# Side-chain swaps in a nanobody against a cupin domain

The target is a Cupin type-2 domain-containing protein from Bacteroidota.

Target sequence: MENKPLDNVFDAPGWDKIKEYYETLIEKPGFRIEKIMSSGHTSPAEGWYDQNENETVILLKGHAVIEFEKDRRVEMKTGDVLTIYAHELHKVVFTSVDPECVWVAVFWN

Starting nanobody, numbered sequentially: QVQLVESGGGLVQAGGSLRLSCAASGRTSSIINYGWFRQAPGKERDIVAAIDVDTGNTYYADSVKGRFTISRDNAKNTVYLQMNSLKPEDTAVYYCNAAYVNPETGSREASWGQGTQVTVSS

Predicted starting complex, target first:
Amino acid sequence: MENKPLDNVFDAPGWDKIKEYYETLIEKPGFRIEKIMSSGHTSPAEGWYDQNENETVILLKGHAVIEFEKDRRVEMKTGDVLTIYAHELHKVVFTSVDPECVWVAVFWN
Amino acid sequence: QVQLVESGGGLVQAGGSLRLSCAASGRTSSIINYGWFRQAPGKERDIVAAIDVDTGNTYYADSVKGRFTISRDNAKNTVYLQMNSLKPEDTAVYYCNAAYVNPETGSREASWGQGTQVTVSS
């Protein structure tokens, strides 16, 4: 097999850290895999994410805090995996800057 | 463009208390959050506590919840970590962190302090 390209989830050439970085790694009917990079970015203070998809998220680098209803907070550090089921209200309330957060998210049904 | 200086570390017996301080200087108006992190020998640096500047919301690692309190004094640009009921496993170098937005570019950047040693003896 010649010229099998490789990507590296830790690479984000040209990312200026003004906004979160998003890249779809694969998308098929019923699922997609995204790479996400965060650097101090958090969810808006008002409102919650309420999504139709299940999401399994892996934090590969950095530290983050995700908030669920009733002030339930989950600390994530490098290597942690969390599944957020469809319509489970959540928001990101902290992401580290140095190091930045690197996430792989699998959205599935 | 943000400088951080920690103080207040030391040697303390298990069950004791310490208060860490972190004084910020420079472009402190652009700070979006402060955090305390710790690093024990042979381990990675882990978050201990954080405070959001705009909302005042605080967050704690499960291992310190109920024992540690992060707080902030706006007038002094200083953040504190009150550590009560200390255990030998709290032994680590504690680092202050400030995340800030570069006002010219909007880029998120961070500053770290030099670290302050906390040693809890049994």
């Amino acid at each position: 097999m010649e010229n099998k390209p490789l990507d590296n989830v830790f690479d984000a050439p040209g990312w200026d850290k003004i906004k979160e970085y998003y890249e779809t790694l694969i998308e098929k009917p019923g699922f997609r895999i995204e790479k996400i990079m965060s650097s101090g970015h958090t969810s808006p203070a008002e409102g919650w994410y309420d999504q139709n998809e299940n999401e399994t998220v892996i934090l590969l680098k950095g530290h983050a805090v995700i908030e669920f209803e009733k002030d339930r907070r989950v600390e994530m550090k490098t290597g942690d995996v969390l599944t957020i089921y469809a319509h489970e209200l959540h928001k990101v309330v902290f992401t580290s800057v140095d190091p930045e957060c690197v996430w792989v998210a699998v959205f599935w049904n | 463009q943000v400088q951080l200086v920690e103080s207040g570390g030391g040697l303390v017996q298990a069950g004791g208390s310490l208060r860490l301080s972190c004084a910020a200087s420079g472009r402190t108006s652009s700070i979006i959050n402060y955090g305390w992190f710790r690093q024990a020998p042979g381990k990675e640096r882990d978050i201990v506590a954080a405070i959001d500047v705009d909302t005042g919301n605080t967050y704690y690692a499960d291992s310190v919840k109920g024992r540690f309190t992060i707080s902030r004094d706006n007038a002094k640009n200083t953040v504190y970590l009150q550590m009560n009921s200390l255990k030998p496993e709290d032994t680590a170098v504690y680092y202050c962190n400030a995340a800030y937005v570069n006002p010219e570019t909007g880029s998120r950047e961070a500053s770290w302090g030099q670290g302050t040693q906390v040693t809890v003896s049994s």

All structures and binding outcomes here were predicted by computer, and none was measured experimentally.

## Asn33Ala + Arg108Leu + Ala110Ile

The binder's Asn33, in CDR1, rested against target Phe94. In CDR3, Arg108 hydrogen-bonded to the target's Ile18 backbone and touched its Ser39, His41 and Val97, while Ala110 also met Val97. Following these swaps, the complex showed severely impaired predicted binding. No reliable pose emerged. Losing arginine's reach may have mattered, but the swaps were not tested separately.

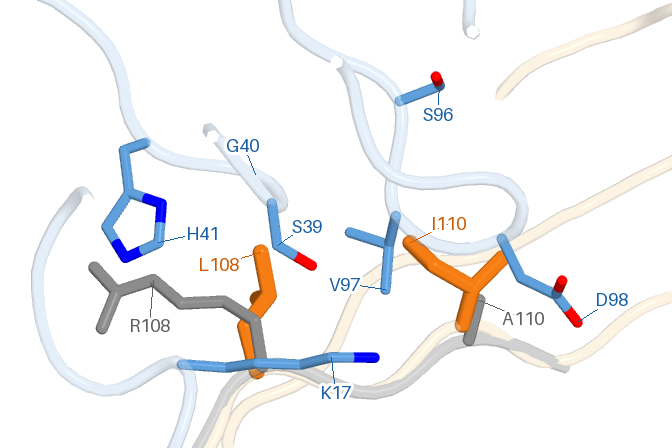
Arg108Leu and Ala110Ile laid onto the earlier pose near target Ser39, His41 and Val97, with old side chains gray, new ones orange and target residues blue. In every panel, a dashed line is a polar contact in that particular model; the discussion ignores those that don't recur across predictions.

## Asn33Leu + Val101Tyr + Ser107Arg

Besides Asn33, this design changed two CDR3 residues: Val101, which had no lasting contact, and Ser107, which hydrogen-bonded to the target's Asp16 backbone. The predicted outcome was a steep decline. The binder could not be placed with confidence, leaving the cause unclear.

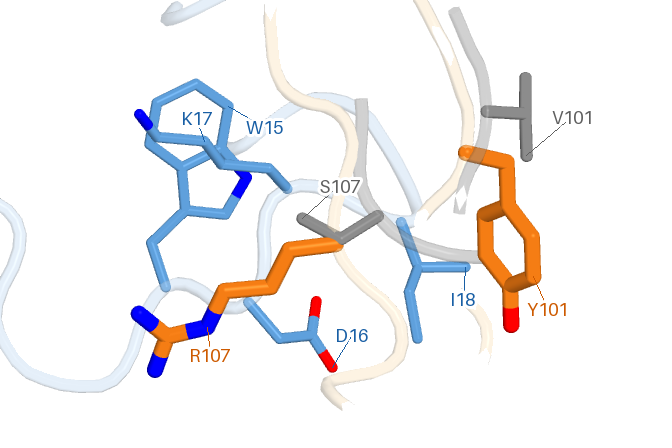
Ser107Arg and Val101Tyr near target Trp15, Asp16, Lys17 and Ile18.

## Ile32His

Ile32, in CDR1, lay against the target's loop residue Gly40. Histidine made for a much worse predicted binder, with no dependable pose. A polar ring may fit this spot less well than an aliphatic side chain.

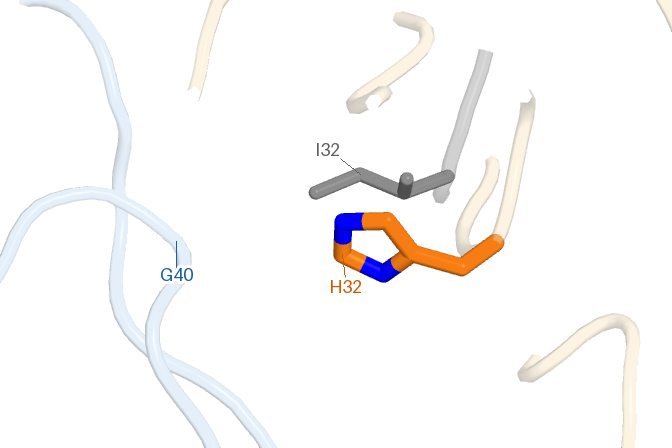
Ile32His beside target Gly40.

## Asn33Tyr

Asn33, whose only partner was target Phe94, was now swapped alone. The computed verdict was a greatly improved binder, which became the baseline. Tyrosine kept the Phe94 contact, reached target Val97 and hydrogen-bonded to its backbone. The binder's Tyr59 also gained a bond to the target's Val93 backbone. A long side chain with a polar tip probably suited this mix of hydrophobic surface and exposed backbone.

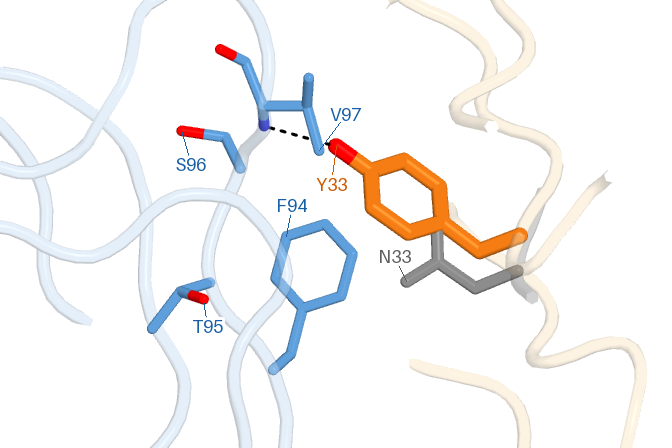
Asn33Tyr beside target Phe94, Thr95, Ser96 and Val97.

## Gly56Ser + Gly106Pro + Ser107Arg

Gly56, in CDR2, had no regular partner. In CDR3, Gly106 grazed target Lys17 and Ile18, and Ser107 bonded to the target's Asp16 backbone. After these swaps, predicted affinity fell below the baseline's. Ser56 stayed free, Pro106 leaned on Ile18 and Arg107 only brushed Asp16. The binder's Arg108 gained contacts with target Ser39, Gly40 and His41, so extra contacts did not guarantee a better design.

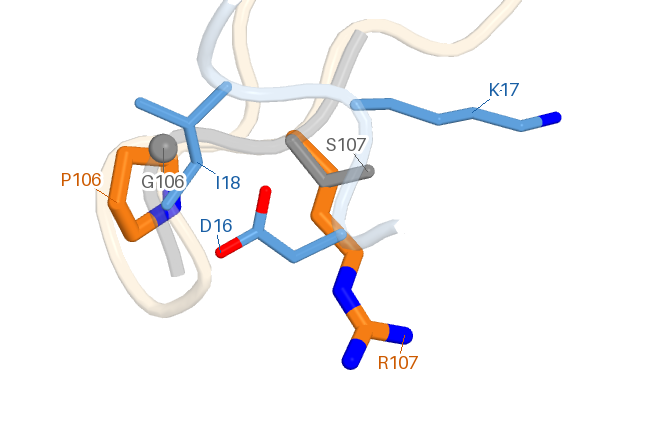
Ser107Arg and Gly106Pro near target Asp16, Lys17 and Ile18.

## Ser107Lys

This swap removed the serine hydroxyl near the target's Asp16 backbone. The variant's modelled grip neither tightened nor loosened appreciably, and the baseline stayed. Lysine lay against Asp16 without the hydrogen bond, and the binder's Ala110 lost touch with target Val97. The serine's bond appeared dispensable.

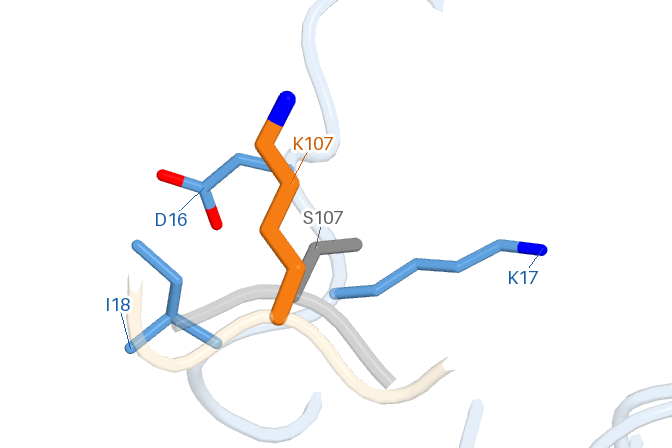
Ser107Lys near target Asp16, Lys17 and Ile18.

## Ala50Arg

Ala50, in CDR2, sat against target Phe94. Following the swap, the complex showed far weaker predicted binding and no trustworthy pose. A long, charged side chain probably could not fit where a methyl group had met the aromatic ring.

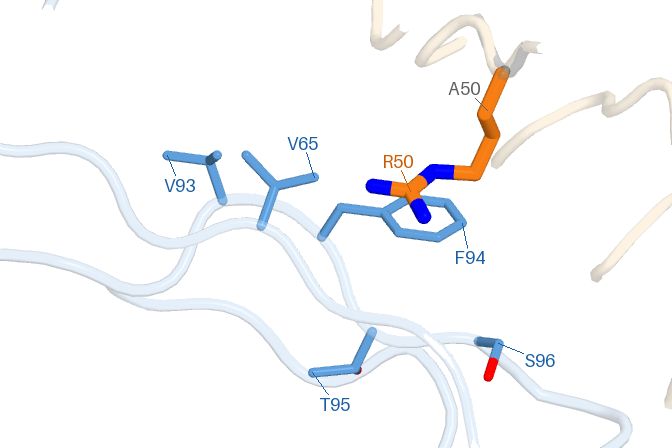
Ala50Arg laid onto the earlier pose near target Val65, Val93 and Phe94.

## Tyr33Leu

The baseline's Tyr33 touched target Phe94 and Val97 and bonded to the latter's backbone. With leucine there, the predicted outcome was a sharp decline, and the binder's position became uncertain. Leucine's side chain cannot hydrogen-bond, which suggests that hydrophobic bulk alone was insufficient.

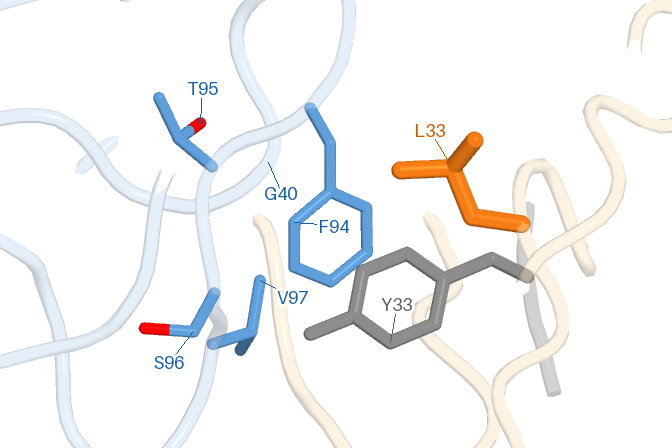
Tyr33Leu beside target Phe94, Ser96 and Val97.

## Tyr33Arg

Arginine next replaced the same tyrosine at target Phe94 and Val97. It made for a far poorer predicted binder, without a credible pose. Arginine is long and donates hydrogen bonds, so its charge or shape was the likelier problem.

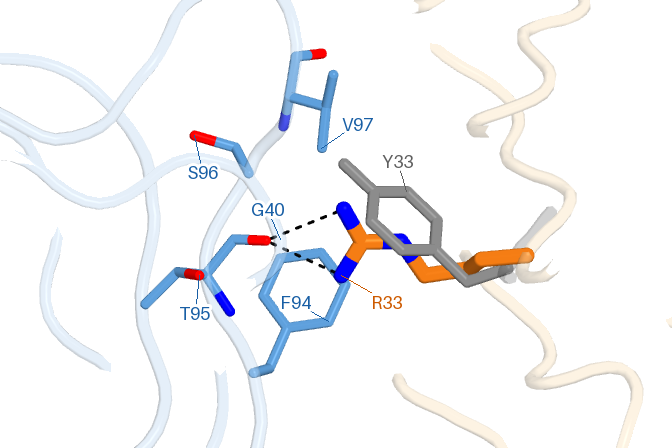
Tyr33Arg beside target Phe94, Ser96 and Val97.

## Gly106Arg + Ser107Arg + Glu109Arg

In CDR3, Gly106 skimmed target Lys17 and Ile18, Ser107 bonded to target Asp16, and Glu109 lightly met target Val97. The computed verdict was a badly impaired binder. Arg106 rested on Ile18, the other new arginines made only glancing contact, and the binder's Arg108 lost its bond to the Ile18 backbone. Crowded positive charges near Lys17 may have disturbed the loop.

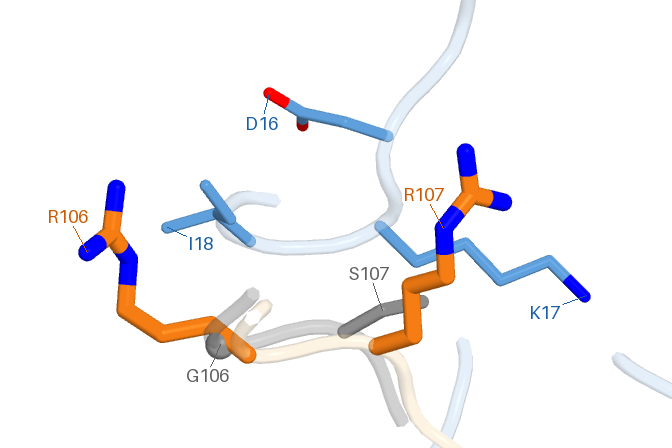
Ser107Arg and Gly106Arg near target Asp16, Lys17 and Ile18.

## Ser107Glu

Here an acid replaced the serine that bonded to target Asp16. After the swap, predicted affinity was about level with the baseline, which was kept. Glutamate grazed target Asp16 and Ile18, and the binder's Ala110 again left target Val97. Since lysine had fared similarly, charge at this position seemed to matter little.

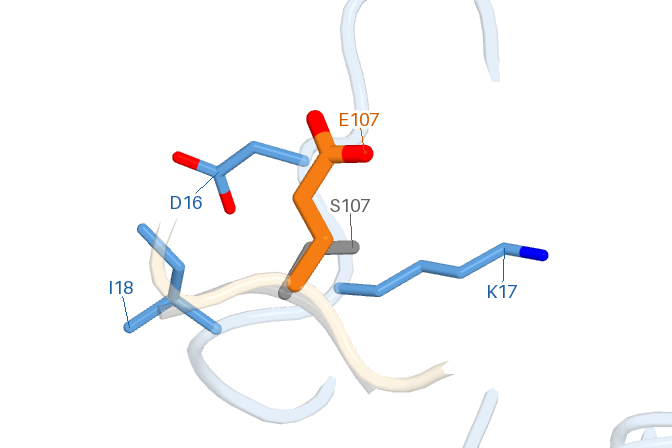
Ser107Glu near target Asp16, Lys17 and Ile18.

## Tyr33Ala + Thr105Met + Gly106Trp

Tyr33 engaged target Phe94 and Val97, whereas Thr105 and Gly106 in CDR3 only skirted the target's loop around Ile18. The variant's modelled grip loosened drastically, and no clear pose remained. Removing the tyrosine was a plausible cause, though the two bulkier CDR3 residues could have contributed.

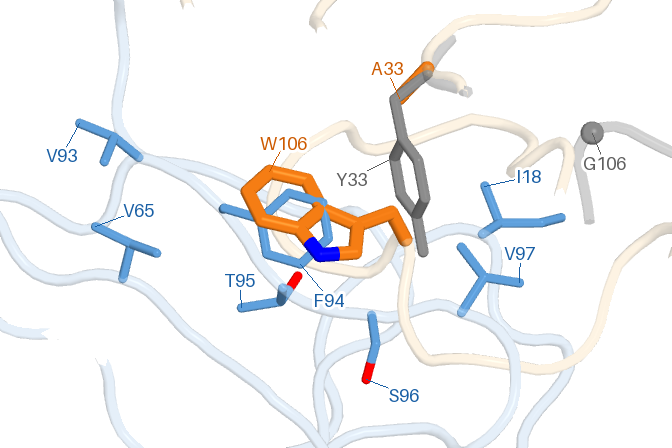
Tyr33Ala and Gly106Trp laid onto the earlier pose near target Ile18, Phe94 and Val97.

## Tyr59Val + Glu109Ile + Ala110Thr

Tyr59, in CDR2, covered target Val65, Arg73, Val93 and Phe94 and bonded to the Val93 backbone. Glu109 brushed target Val97, and Ala110 sat against it. Following these swaps, the complex showed much weaker predicted binding, with no convincing pose. Valine was probably too short to span tyrosine's patch, although its effect was not isolated.

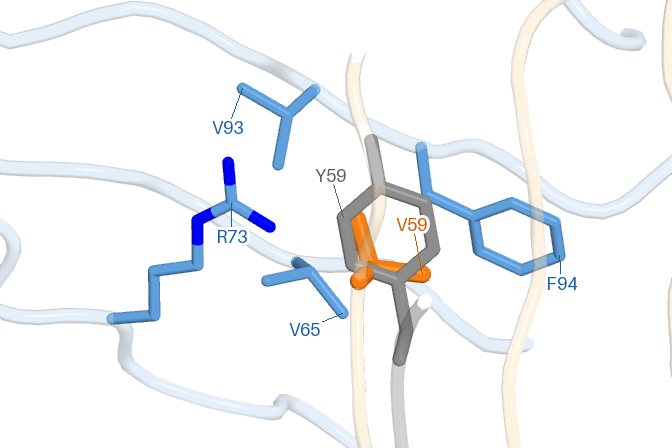
Tyr59Val near target Val65, Arg73, Val93 and Phe94.

## Ser107Leu

A hydrophobic side chain now replaced the serine bonded to target Asp16. The predicted outcome was a decline. Leucine settled against target Lys17, while the binder's Arg108 gained a contact with target Gly40 and a hydrogen bond to target His41. These contacts did not explain the loss, since lysine and glutamate had given up the serine's bond without evident cost.

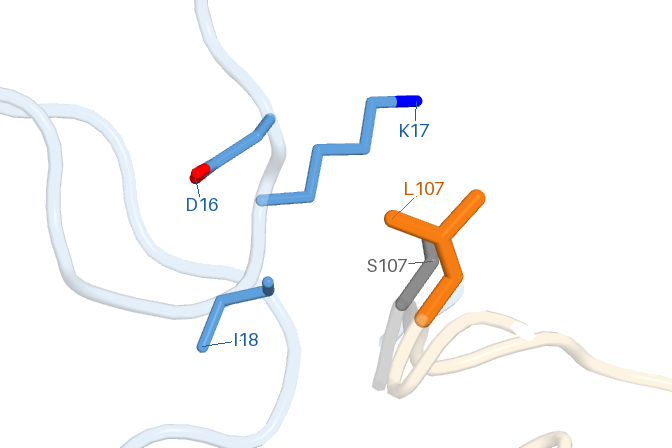
Ser107Leu near target Asp16, Lys17 and Ile18.

## Tyr33Gln + Thr105Asp + Ser107Leu

Tyr33 held target Phe94 and Val97, Thr105 grazed target Ile18, and Ser107 bonded to target Asp16. Together, the swaps made for a better predicted binder, and all three entered the baseline.

The pose shifted. Gln33 touched target Phe94, Ser96 and Val97 and hydrogen-bonded to the backbones of both Thr95 and Val97. Asp105 and Leu107 had no lasting contacts. The binder's Ile32 reached Val97, its Asp52 reached Phe94, and its Asn57 bonded to the target's Val93 backbone. Its Tyr59 lost that bond and the contact with target Arg73, and its Ile47 left Phe94.

Glutamine's amide can both donate and accept hydrogen bonds, making it a plausible contributor. It was never tested alone, however, so the gain belongs to the combination.

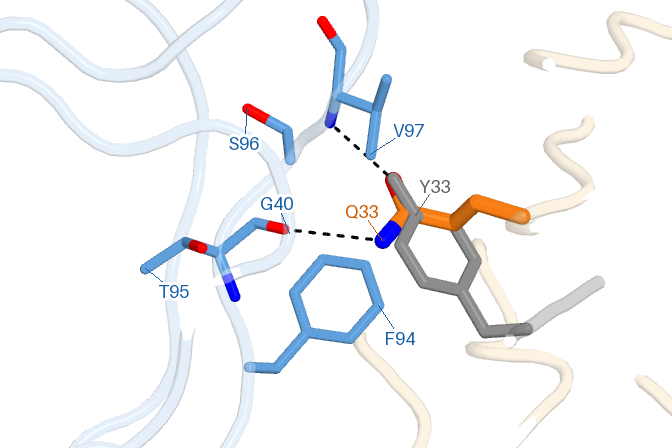
Tyr33Gln beside target Phe94, Thr95, Ser96 and Val97.

## Gln33His

The baseline's Gln33 bridged the backbones of target Thr95 and Val97. With histidine, the computed verdict was a severely impaired binder lacking a reliable pose. The shorter, stiffer side chain probably could not place its polar atoms as glutamine had.

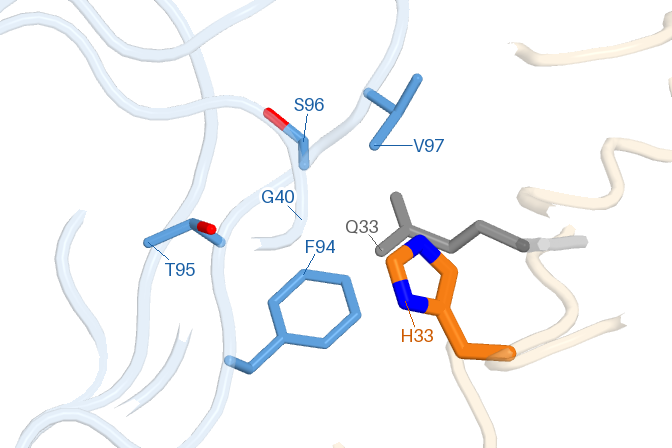
Gln33His beside target Phe94, Thr95, Ser96 and Val97.

## Tyr59Phe + Ala99Phe + Ala110Gln

Tyr59 now lay across target His63, Val65, Glu75 and Phe94. In CDR3, Ala99 met target Val97 and Ala110 met target Asp98. After these swaps, predicted affinity dropped far below the baseline's, and the pose was uncertain. Enlarging two alanines may have crowded the interface, but the lost tyrosine hydroxyl could also have mattered.

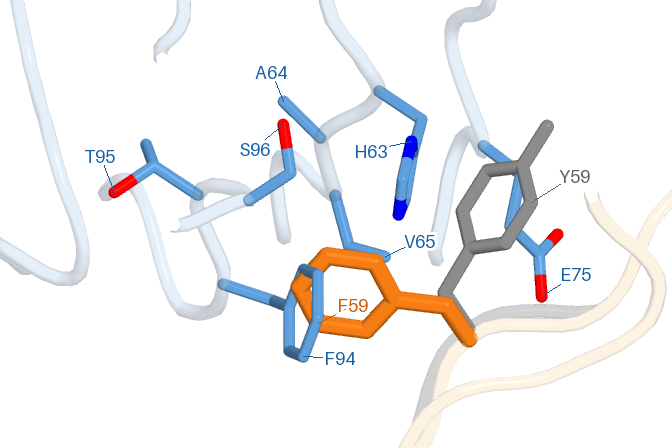
Tyr59Phe laid onto the earlier pose near target His63, Val65, Glu75 and Phe94.

## The final design and what the target wants

The best design carried Asn33Gln + Thr105Asp + Ser107Leu relative to the start. Its predicted binding was far better, and its interface was modelled with moderate confidence.

Final sequence: QVQLVESGGGLVQAGGSLRLSCAASGRTSSIIQYGWFRQAPGKERDIVAAIDVDTGNTYYADSVKGRFTISRDNAKNTVYLQMNSLKPEDTAVYYCNAAYVNPEDGLREASWGQGTQVTVSS

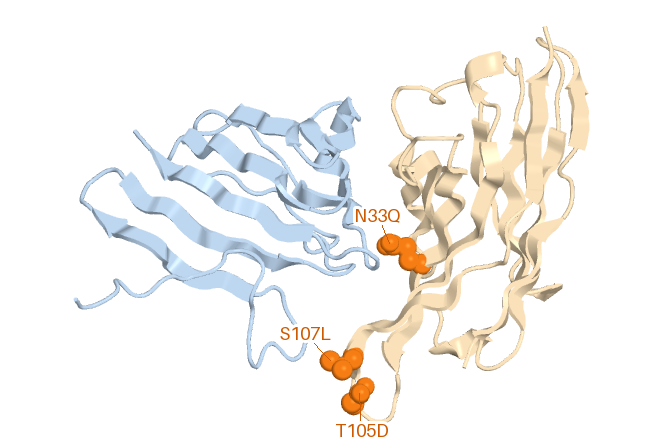
The final complex, with the target pale blue, the binder pale orange and side chains that differ from the start as orange spheres.

The predictions favor a binder that covers the target's Phe94 and Val97 while hydrogen-bonding to the nearby backbone. At binder position 33, they favor a neutral side chain with reach and a polar tip: tyrosine, or glutamine with its accompanying swaps. Leucine, arginine and histidine fared poorly there.

Around that position, they favor keeping aliphatic Ile32 and small Ala50. Designs that replaced aromatic Tyr59, long polar Arg108 or the small alanines at 99 and 110 also did badly, although always with other swaps present. In the final model, target Arg73, Glu75 and Asp98 supplied polar partners for the binder's Asn57, Lys65 and Asn97, respectively, none of which was varied.

Binder position 107 tolerated either charge, while leucine alone was unfavorable despite appearing in the best design. Above all, the predictions argue against arginine beside the target's Phe94 and against clustering positive charges in CDR3.